Interviewer: An alanine, with only a methyl group for a side chain, sits on a helix amid the charged residues of this site. It belongs to a bacterial DUF1440 domain-containing protein, and the design facing it is a 69-residue minibinder.

The target is: MRKPLNNILIGAAAGAAATWLMDQITTKMYEAQPQEITDRENAVRGDKTAYEIASEKIFHTDKFGTAIHWALGISAGVLYGALRNRTPFRYGSGVAFGVAFWLLMDELANTALGLTPPPKQFPWQTHARGLAGHAVLGAALELPYDAMDVGH

The starting binder is: MKKYRVEKVNPYRDRSFKIFDKKGNLVAFAYRPKKSKSKRYSFYPLEGVDFKPTEEDKEELEELIKELQ

Predicted structure:
């Protein structure tokens, strides 16, 4: 009982912190890329994120896009906490989970659900930023456990 | 005789449009940033696609976009 609740609480806190850190890295990468690339990727997606589109579909307003983004990041942290002691994630640093989460959610689920255009229409920089950000997310998800000397 | 056809990227996006040629091939996107003071669209060809619209072509495309809004 207490061990599973502790992992959920640690996972949620880790998810929030990891989401914040990922957002810092991806924002810096976005701001550093050439304006032409920024304009090209925005031409493909428009002025709305996948989470704003999801908010529109669910709540008939795009105002909850930021809330959905954070909820997904926190949920990823809880899920990682639950899975980190299980194959295949029991043997790694969290990066594999972060990359798998990105691949399944950003590159597959979002387009399958109509939240983003097909991935091939985006410039490669969009995918590289997503990959790098989620690698950081995954590494950051493991940090609290490493800091508390909790093994797999 | 229309030279191009335009579509919304999806029903929830209102500043980005797909541009198709007469053969039905996706050739470019039209986009107007929310922060832009201009009412004109910028055009972004797909990689490797020879999309070089004349000013008359751009006016046709903007009129088609206007009809979708």
């Amino acid at each position: 009982m207490r061990k599973p609740l502790n992992n959920i609480l640690i996972g949620a806190a880790a998810g929030a912190a990891a989401t914040w850190l990922m957002d810092q890295i991806t924002t810096k990468m976005y701001e550093a890329q050439p304006q032409e690339i920024t304009d090209r990727e925005n031409a493909v997606r428009g002025d709305k994120t996948a989470y704003e589109i999801a908010s529109e579909k669910i709540f008939h307003t795009d105002k909850f896009g930021t809330a959905i983004h954070w909820a997904l990041g926190i949920s990823a942290g809880v899920l990682y906490g639950a899975l980190r002691n299980r194959t295949p994630f029991r043997y790694g640093s969290g990066v594999a989970f972060g990359v798998a989460f990105w691949l399944l959610m950003d590159e597959l689920a979002n387009t399958a659900l109509g939240l983003t255009p097909p991935p091939k229409q985006f410039p490669w920089q969009t995918h590289a930023r997503g990959l790098a950000g989620h690698a950081v997310l995954g590494a950051a998800l493991e940090l609290p456990y490493d800091a508390m000397d909790v093994g797999h | 005789m229309k030279k191009y056809r335009v579509e919304k990227v999806n029903p929830y996006r209102d500043r980005s449009f797909k541009i198709f040629d007469k053969k039905g091939n996706l050739v470019a996107f039209a986009y107007r940033p929310k922060k832009s003071k201009s009412k004109r669209y910028s055009f972004y060809p797909l990689e490797g696609v020879d999309f070089k619209p004349t000013e008359e072509d751009k006016e046709e495309l903007e009129e088609l976009i206007k009809e979708l809004q």

How do the two meet?

Designer: The structures are all computed, and each change in binding is a model's judgment of the interface, with nothing measured. That alanine is the target's Ala43. The binder's strands cover it with Ser16, Phe29, Tyr31 and Tyr44, while a binder loop carrying Tyr12 and Arg13 reaches toward the target's Lys48 and Ile53. Each candidate is compared with the parent, the best design up to that point.

Interviewer: What does R32G do?

Designer: It makes a poorer predicted binder. Neither arginine nor glycine holds a steady target contact from this loop position, but the neighboring binder Tyr31 comes off the target's Asp47. Binder Ser16 does gain a hydrogen bond to the backbone of target Asn42. Glycine allows more backbone motion, so it may loosen the support for Tyr31.

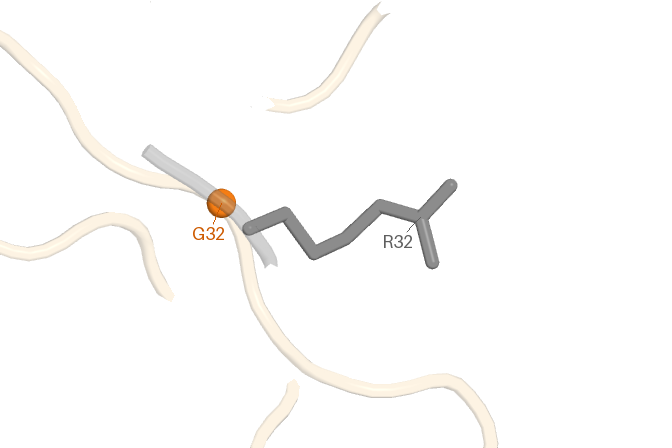
R32G, with the old side chain gray and the new one orange; target residues, blue in these close-ups, are too distant to appear here. The close-ups each come from a single predicted structure, whose polar contacts are dashed; the text counts only contacts that most of the models share.

Interviewer: And P45S, on the fourth strand?

Designer: The candidate is neither a better nor a poorer predicted binder, so the parent stays. Binder Pro45 hydrogen-bonds to target Arg40 through its backbone, and serine does the same. The proline ring seems dispensable for that bond.

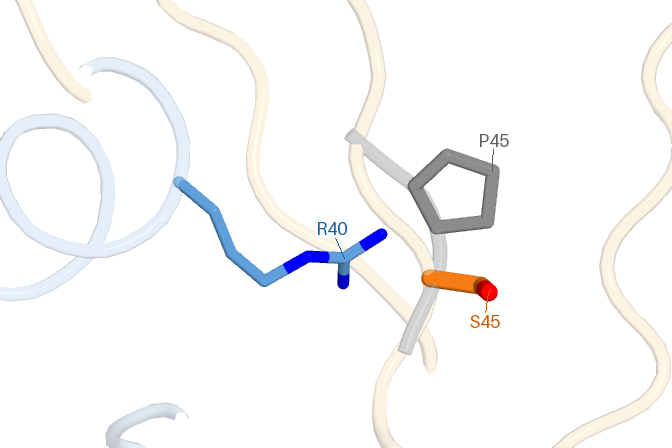
P45S beside the target's Arg40.

Interviewer: What about Y31N together with K34H?

Designer: The pair gives a poorer predicted binder. On the third strand, Tyr31 lies against the target's Asn42, Ala43 and Asp47 and hydrogen-bonds to the aspartate, whereas asparagine reaches only Ala43. In the following loop, histidine loses the faint touch Lys34 has with Asp47, though binder Arg15 now settles against that residue. Either the lost ring or the lost positive charge could be responsible.

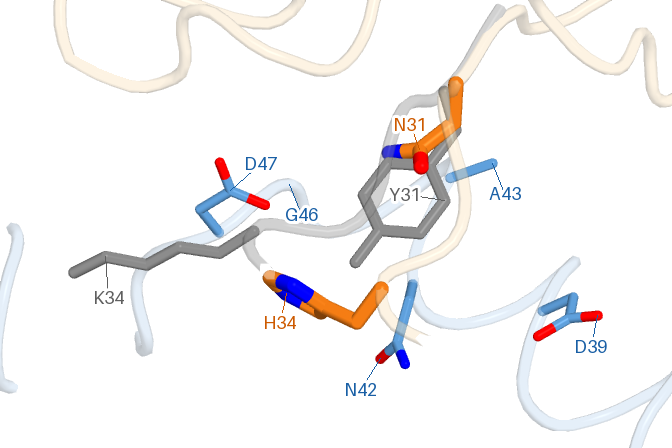
Y31N and K34H with the target's Asp39, Asn42, Ala43, Gly46 and Asp47.

Interviewer: How does the loop edit L26H fare?

Designer: It is about as good a predicted binder as the parent, and is not kept. Leu26 rests against the target's Gln121, while histidine only grazes it. Close packing from this position apparently adds little.

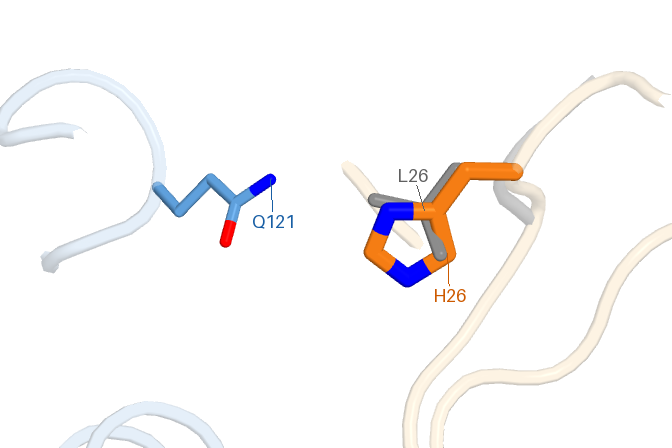
L26H next to the target's Gln121.

Interviewer: What happens with R15L?

Designer: A poorer predicted binder results. From its loop, Arg15 just brushes the target's Asp47. Leucine sits more snugly against that aspartate, and binder Tyr31 stops packing on it. I infer that a carboxylate is better served by a positive charge nearby than by hydrocarbon pressed against it.

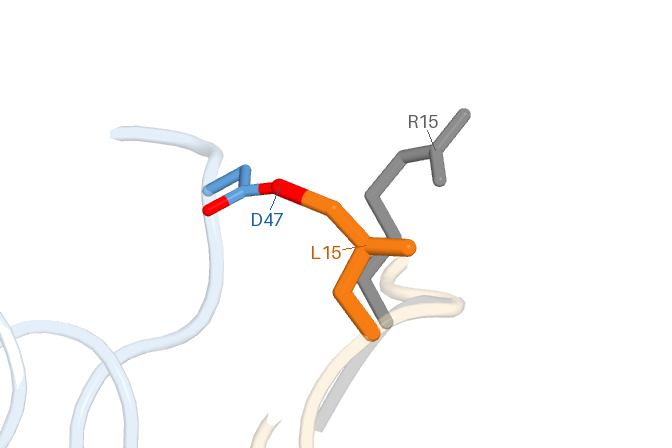
R15L near the target's Asp47.

Interviewer: And F29S, on the third strand?

Designer: That candidate is a poorer predicted binder. The Phe29 ring spans the target's Ala43, Val44 and Gln121, linking distant parts of the target's sequence. Serine retains only Ala43, and binder Ser16 gains a hydrogen bond to the backbone of target Asn42. A small polar group probably leaves too much of this greasy patch uncovered.

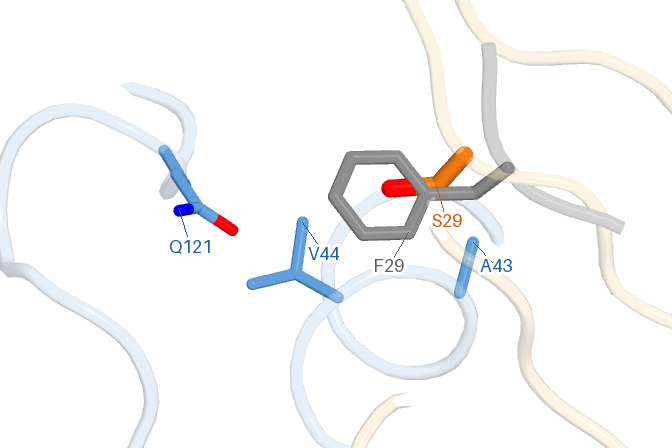
F29S facing the target's Ala43, Val44 and Gln121.

Interviewer: Y12F removes a hydroxyl from a loop residue. What follows?

Designer: It is a comparable predicted binder, and the parent stands. Tyr12 lies on the target's Ile53, Glu56 and Lys57, with its backbone hydrogen-bonded to Lys48. Phenylalanine keeps Ile53 and Glu56, lets go of Lys57 and replaces the Lys48 bond with packing. The shared ring seems to do most of the work.

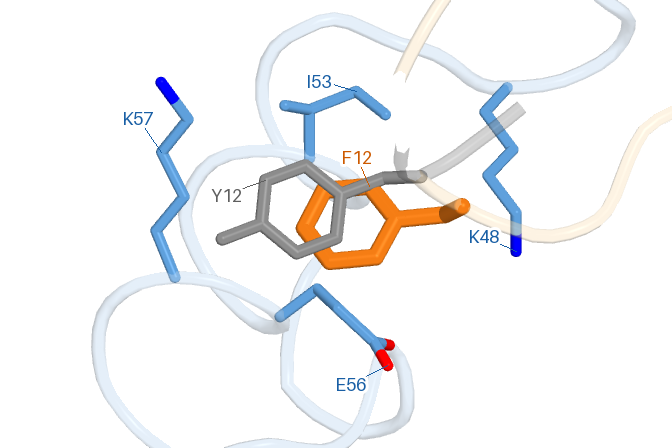
Y12F with the target's Lys48, Ile53, Glu56 and Lys57.

Interviewer: What about K18Q, on the second strand?

Designer: This is a better predicted binder, and it becomes the parent. Lys18 has no lasting target contact, while glutamine lightly meets the target's Gln121. Two amides can suit each other, and shedding a positive charge near target Lys120 might help, but so faint a contact explains little by itself.

The modelled interface also shifts. Binder Asn10 hydrogen-bonds to the backbone of target Arg45, binder Leu46 rests on Gln121, and binder Arg13 lies against the like-charged Lys48.

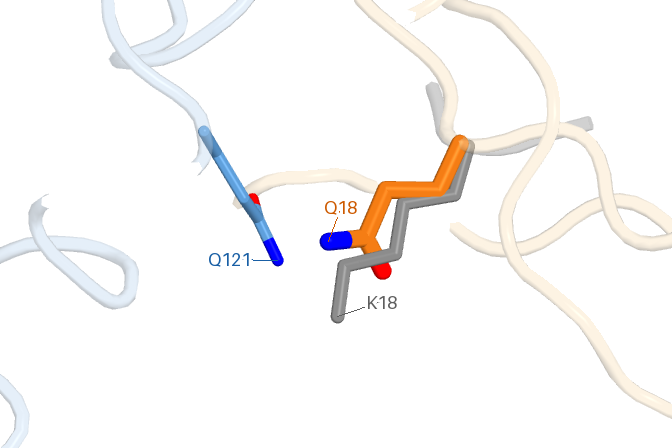
K18Q near the target's Gln121.

Interviewer: On that parent, what do I19V and Y31H do together?

Designer: They make a poorer predicted binder. Position 19, on the second strand, has no steady target contact with either residue. His31 preserves the tyrosine's packing on target Asn42 and Ala43 and its hydrogen bond to Asp47, but no longer reaches Asp39. Farther off, binder Asn10 loses its bond to Arg45, and binder Tyr12 moves from Lys48 toward Lys57. I cannot divide the effect between the edits.

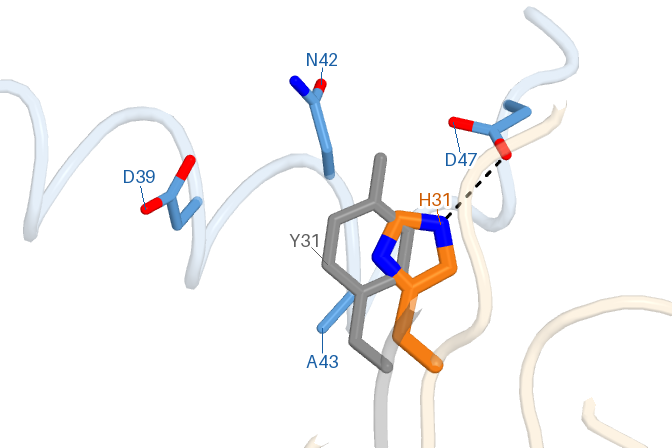
Y31H with the target's Asp39, Asn42, Ala43 and Asp47.

Interviewer: How about F29M?

Designer: Methionine yields a poorer predicted binder. It still covers the target's Ala43 and Val44 but, like serine, misses Gln121. Binder Asn10 also gives up its bond to target Arg45. Being hydrophobic seems insufficient here, and a broad, rigid ring may be what bridges the patch.

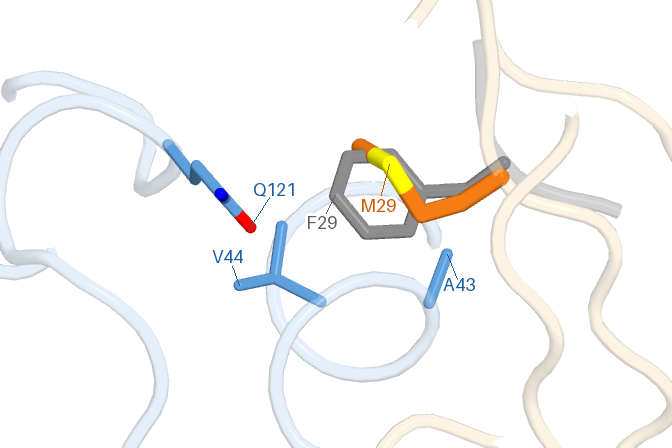
F29M against the target's Ala43, Val44 and Gln121.

Interviewer: What comes of the loop edits R13Y and L46I?

Designer: Together they are a poorer predicted binder. Tyr13 removes the like-charge pairing with target Lys48 and spreads over Gly46, Lys48 and Ile53, which looks favorable. Binder Ile46, however, leaves Leu46's place on Gln121 and only skims Arg40, and the binder's Asn10 loses its bond to Arg45. The cost could come from tyrosine's bulk, isoleucine's branching near the backbone, or both.

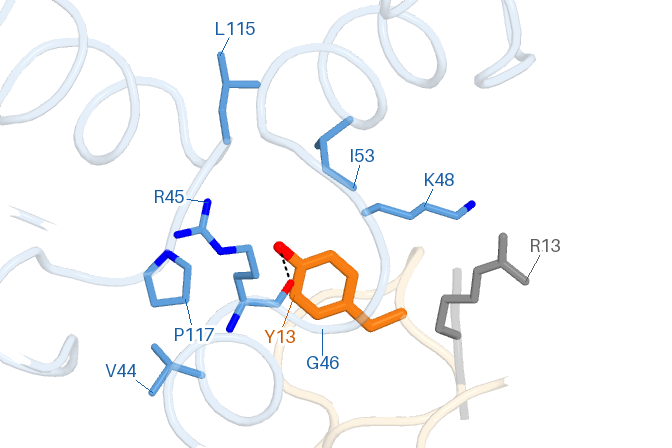
R13Y among the target's Val44, Arg45, Gly46, Lys48, Ile53, Leu115 and Pro117.

Interviewer: And Y44M, on the fourth strand?

Designer: It is a far poorer predicted binder. Tyr44 lies along the target's Asp39 and Arg40, and methionine touches both and Ala43 as well, so the local contacts do not explain the size of the drop. Elsewhere, binder Leu46 leaves Gln121 and binder Asn10 loses its Arg45 bond. Perhaps the flat ring braces the sheet against this helix in a way a flexible chain cannot.

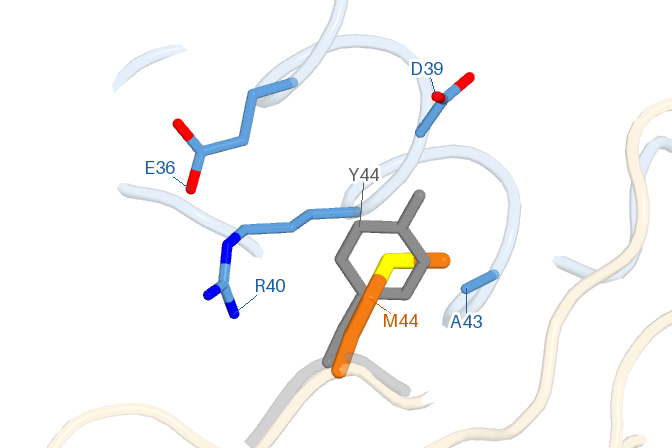
Y44M with the target's Glu36, Asp39, Arg40 and Ala43.

Interviewer: What about R13M with L46F?

Designer: The candidate is a better predicted binder, and both edits go forward. Met13 replaces the charge beside target Lys48 with a neutral, pliable chain that fits along Gly46, Asp47, Lys48 and Ile53. Binder Phe46 keeps the leucine's contact with Gln121.

Around them, binder Asn10 switches its hydrogen bond from the backbone of Arg45 to that of Gly114, and binder Ser16 leaves Ala43 to bond with Asp47. Relief of repulsion may contribute, but the tyrosine candidate removes that charge too and does worse. Neither edit can take the credit alone.

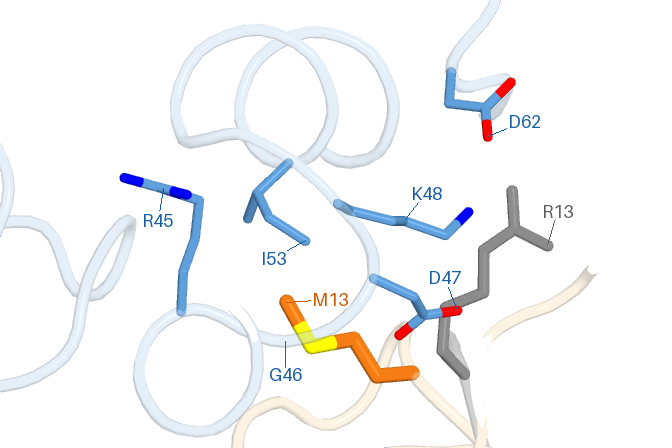
R13M among the target's Arg45, Gly46, Asp47, Lys48, Ile53 and Asp62.

Interviewer: How do F29L and Y44N fare together?

Designer: They produce a far poorer predicted binder. Leu29 holds the target's Ala43 and Val44 but falls short of Gln121. Asn44 keeps Ala43 and loses the tyrosine's contact with Asp39. Their shares are unknown, though the result agrees with the losses seen when either ring is replaced on its own.

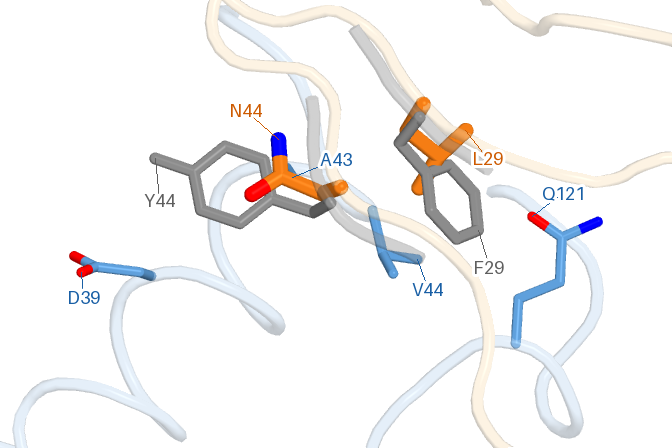
F29L and Y44N with the target's Asp39, Ala43, Val44 and Gln121.

Interviewer: What does S16Q do on the second strand?

Designer: It leaves us with a poorer predicted binder. Ser16 nestles by target Gly46 and hydrogen-bonds to the backbone and side chain of Asp47. Glutamine bonds instead to the backbone of Ala43 and Val44, and binder Tyr31 picks up a bond to Asp47. Meanwhile binder Met13 lifts off Asp47 and Ile53, which suggests that the longer side chain crowds the adjoining loop.

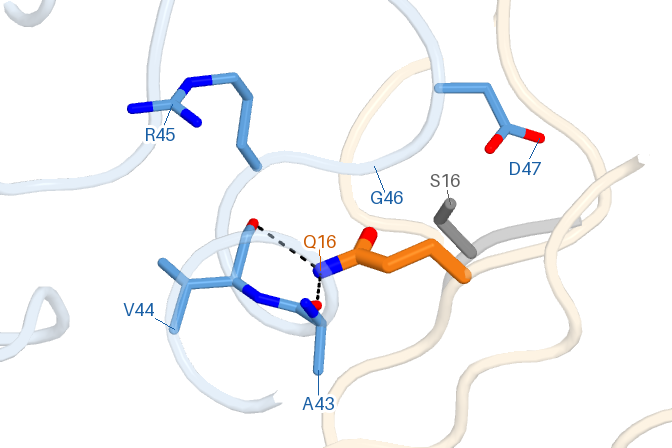
S16Q with the target's Ala43, Val44, Arg45, Gly46 and Asp47.

Interviewer: And the loop edit V9L?

Designer: That is a poorer predicted binder. Val9 hovers at the edge of the target's Ala43, Val44, Arg45 and Pro117, whereas leucine settles on Pro117 alone. Binder Asn10 then loses Ile53, and binder Ser16 trades its Asp47 bonds for one to the Ala43 backbone. The extra length may push the loop out of position.

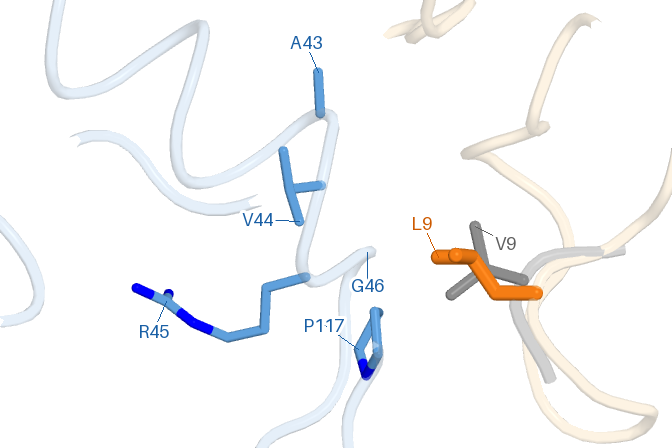
V9L with the target's Ala43, Val44, Arg45, Gly46 and Pro117.

Interviewer: What about Y31H by itself, on the present parent?

Designer: Here it is a better predicted binder, and it is carried forward. Tyr31 covers the target's Asn42, Ala43, Gly46 and Asp47, while histidine keeps just Asn42 and Ala43. Binder Met13 and Ser16 also release Asp47, so the contacts offer no clear reason for the gain. A compact, polar ring may simply fit this spot more easily. The earlier candidate with histidine also carries I19V and lacks Met13 and Phe46, and either difference could account for its opposite outcome.

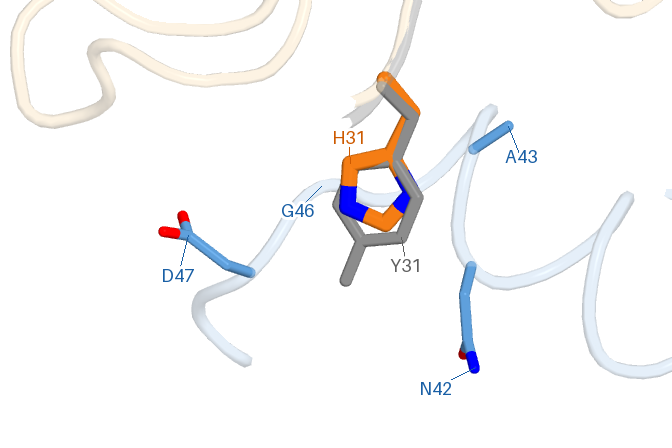
Y31H with the target's Asn42, Ala43, Gly46 and Asp47.

Interviewer: What happens with E47P, in the loop after the fourth strand?

Designer: Proline makes a poorer predicted binder. The binder's Glu47 only skirts the target's Arg40, and so does proline, leaving the contacts uninformative. The edit may remove a loose attraction between opposite charges, or constrain the loop awkwardly.

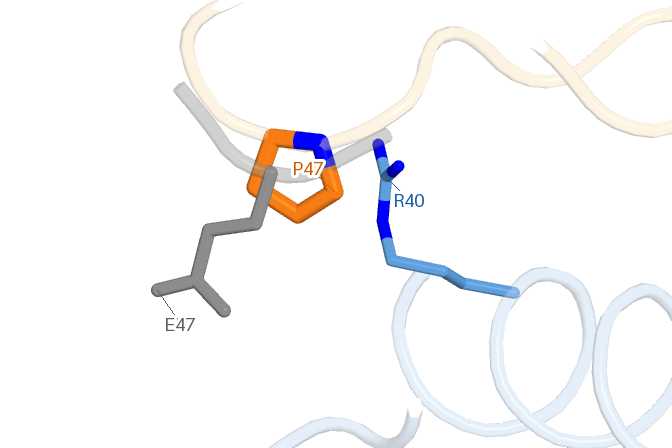
E47P near the target's Arg40.

Interviewer: And R15Q?

Designer: This candidate is a poorer predicted binder as well. Glutamine packs against the target's Asp47, which arginine hardly meets. The binder also gains hydrogen bonds from Tyr12 to Lys48 and from Ser16 to the Ala43 backbone, to no net benefit. Since both leucine and glutamine do worse, arginine's positive charge is the likeliest thing missing.

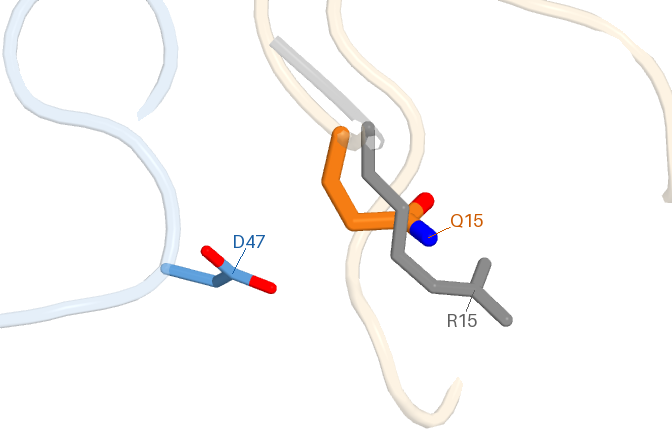
R15Q beside the target's Asp47.

Interviewer: Which design comes out best overall?

Designer: The one carrying R13M, K18Q, Y31H and L46F. It is a far better predicted binder than the start, and its modelled interface is confident. In it, binder Gln18 hydrogen-bonds to the target's Gln121.

Its sequence is: MKKYRVEKVNPYMDRSFQIFDKKGNLVAFAHRPKKSKSKRYSFYPFEGVDFKPTEEDKEELEELIKELQ

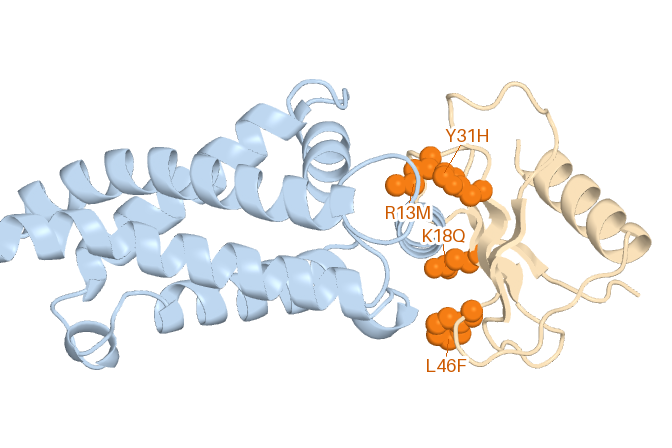
The final complex, with the target pale blue, the binder pale orange and the side chains that differ from the start as orange spheres.

Interviewer: So what does this target want from a binder?

Designer: The predictions favor rings around the target's Ala43: binder Phe29 reaching across to Val44 and Gln121, Tyr44 along Asp39, and, in the final setting, His31 against Asn42. Gln121 also accepts an amide from binder position 18, and Phe46 lies against it. Toward the target's Ile53, the binder does well with either tyrosine or phenylalanine at 12 and with the flexible Met13, although methionine's benefit is seen only together with Phe46. Binder positions 26 and 45 tolerate the swaps tried.

The predictions also favor keeping the binder's Arg15 near target Asp47 and its Glu47 near target Arg40, loose as those contacts are. They argue against giving up the rings at binder positions 29 and 44, lengthening Val9 or Ser16, or putting glycine at 32. An added contact is no guarantee of a better predicted binder here, since several candidates gain one and still do worse.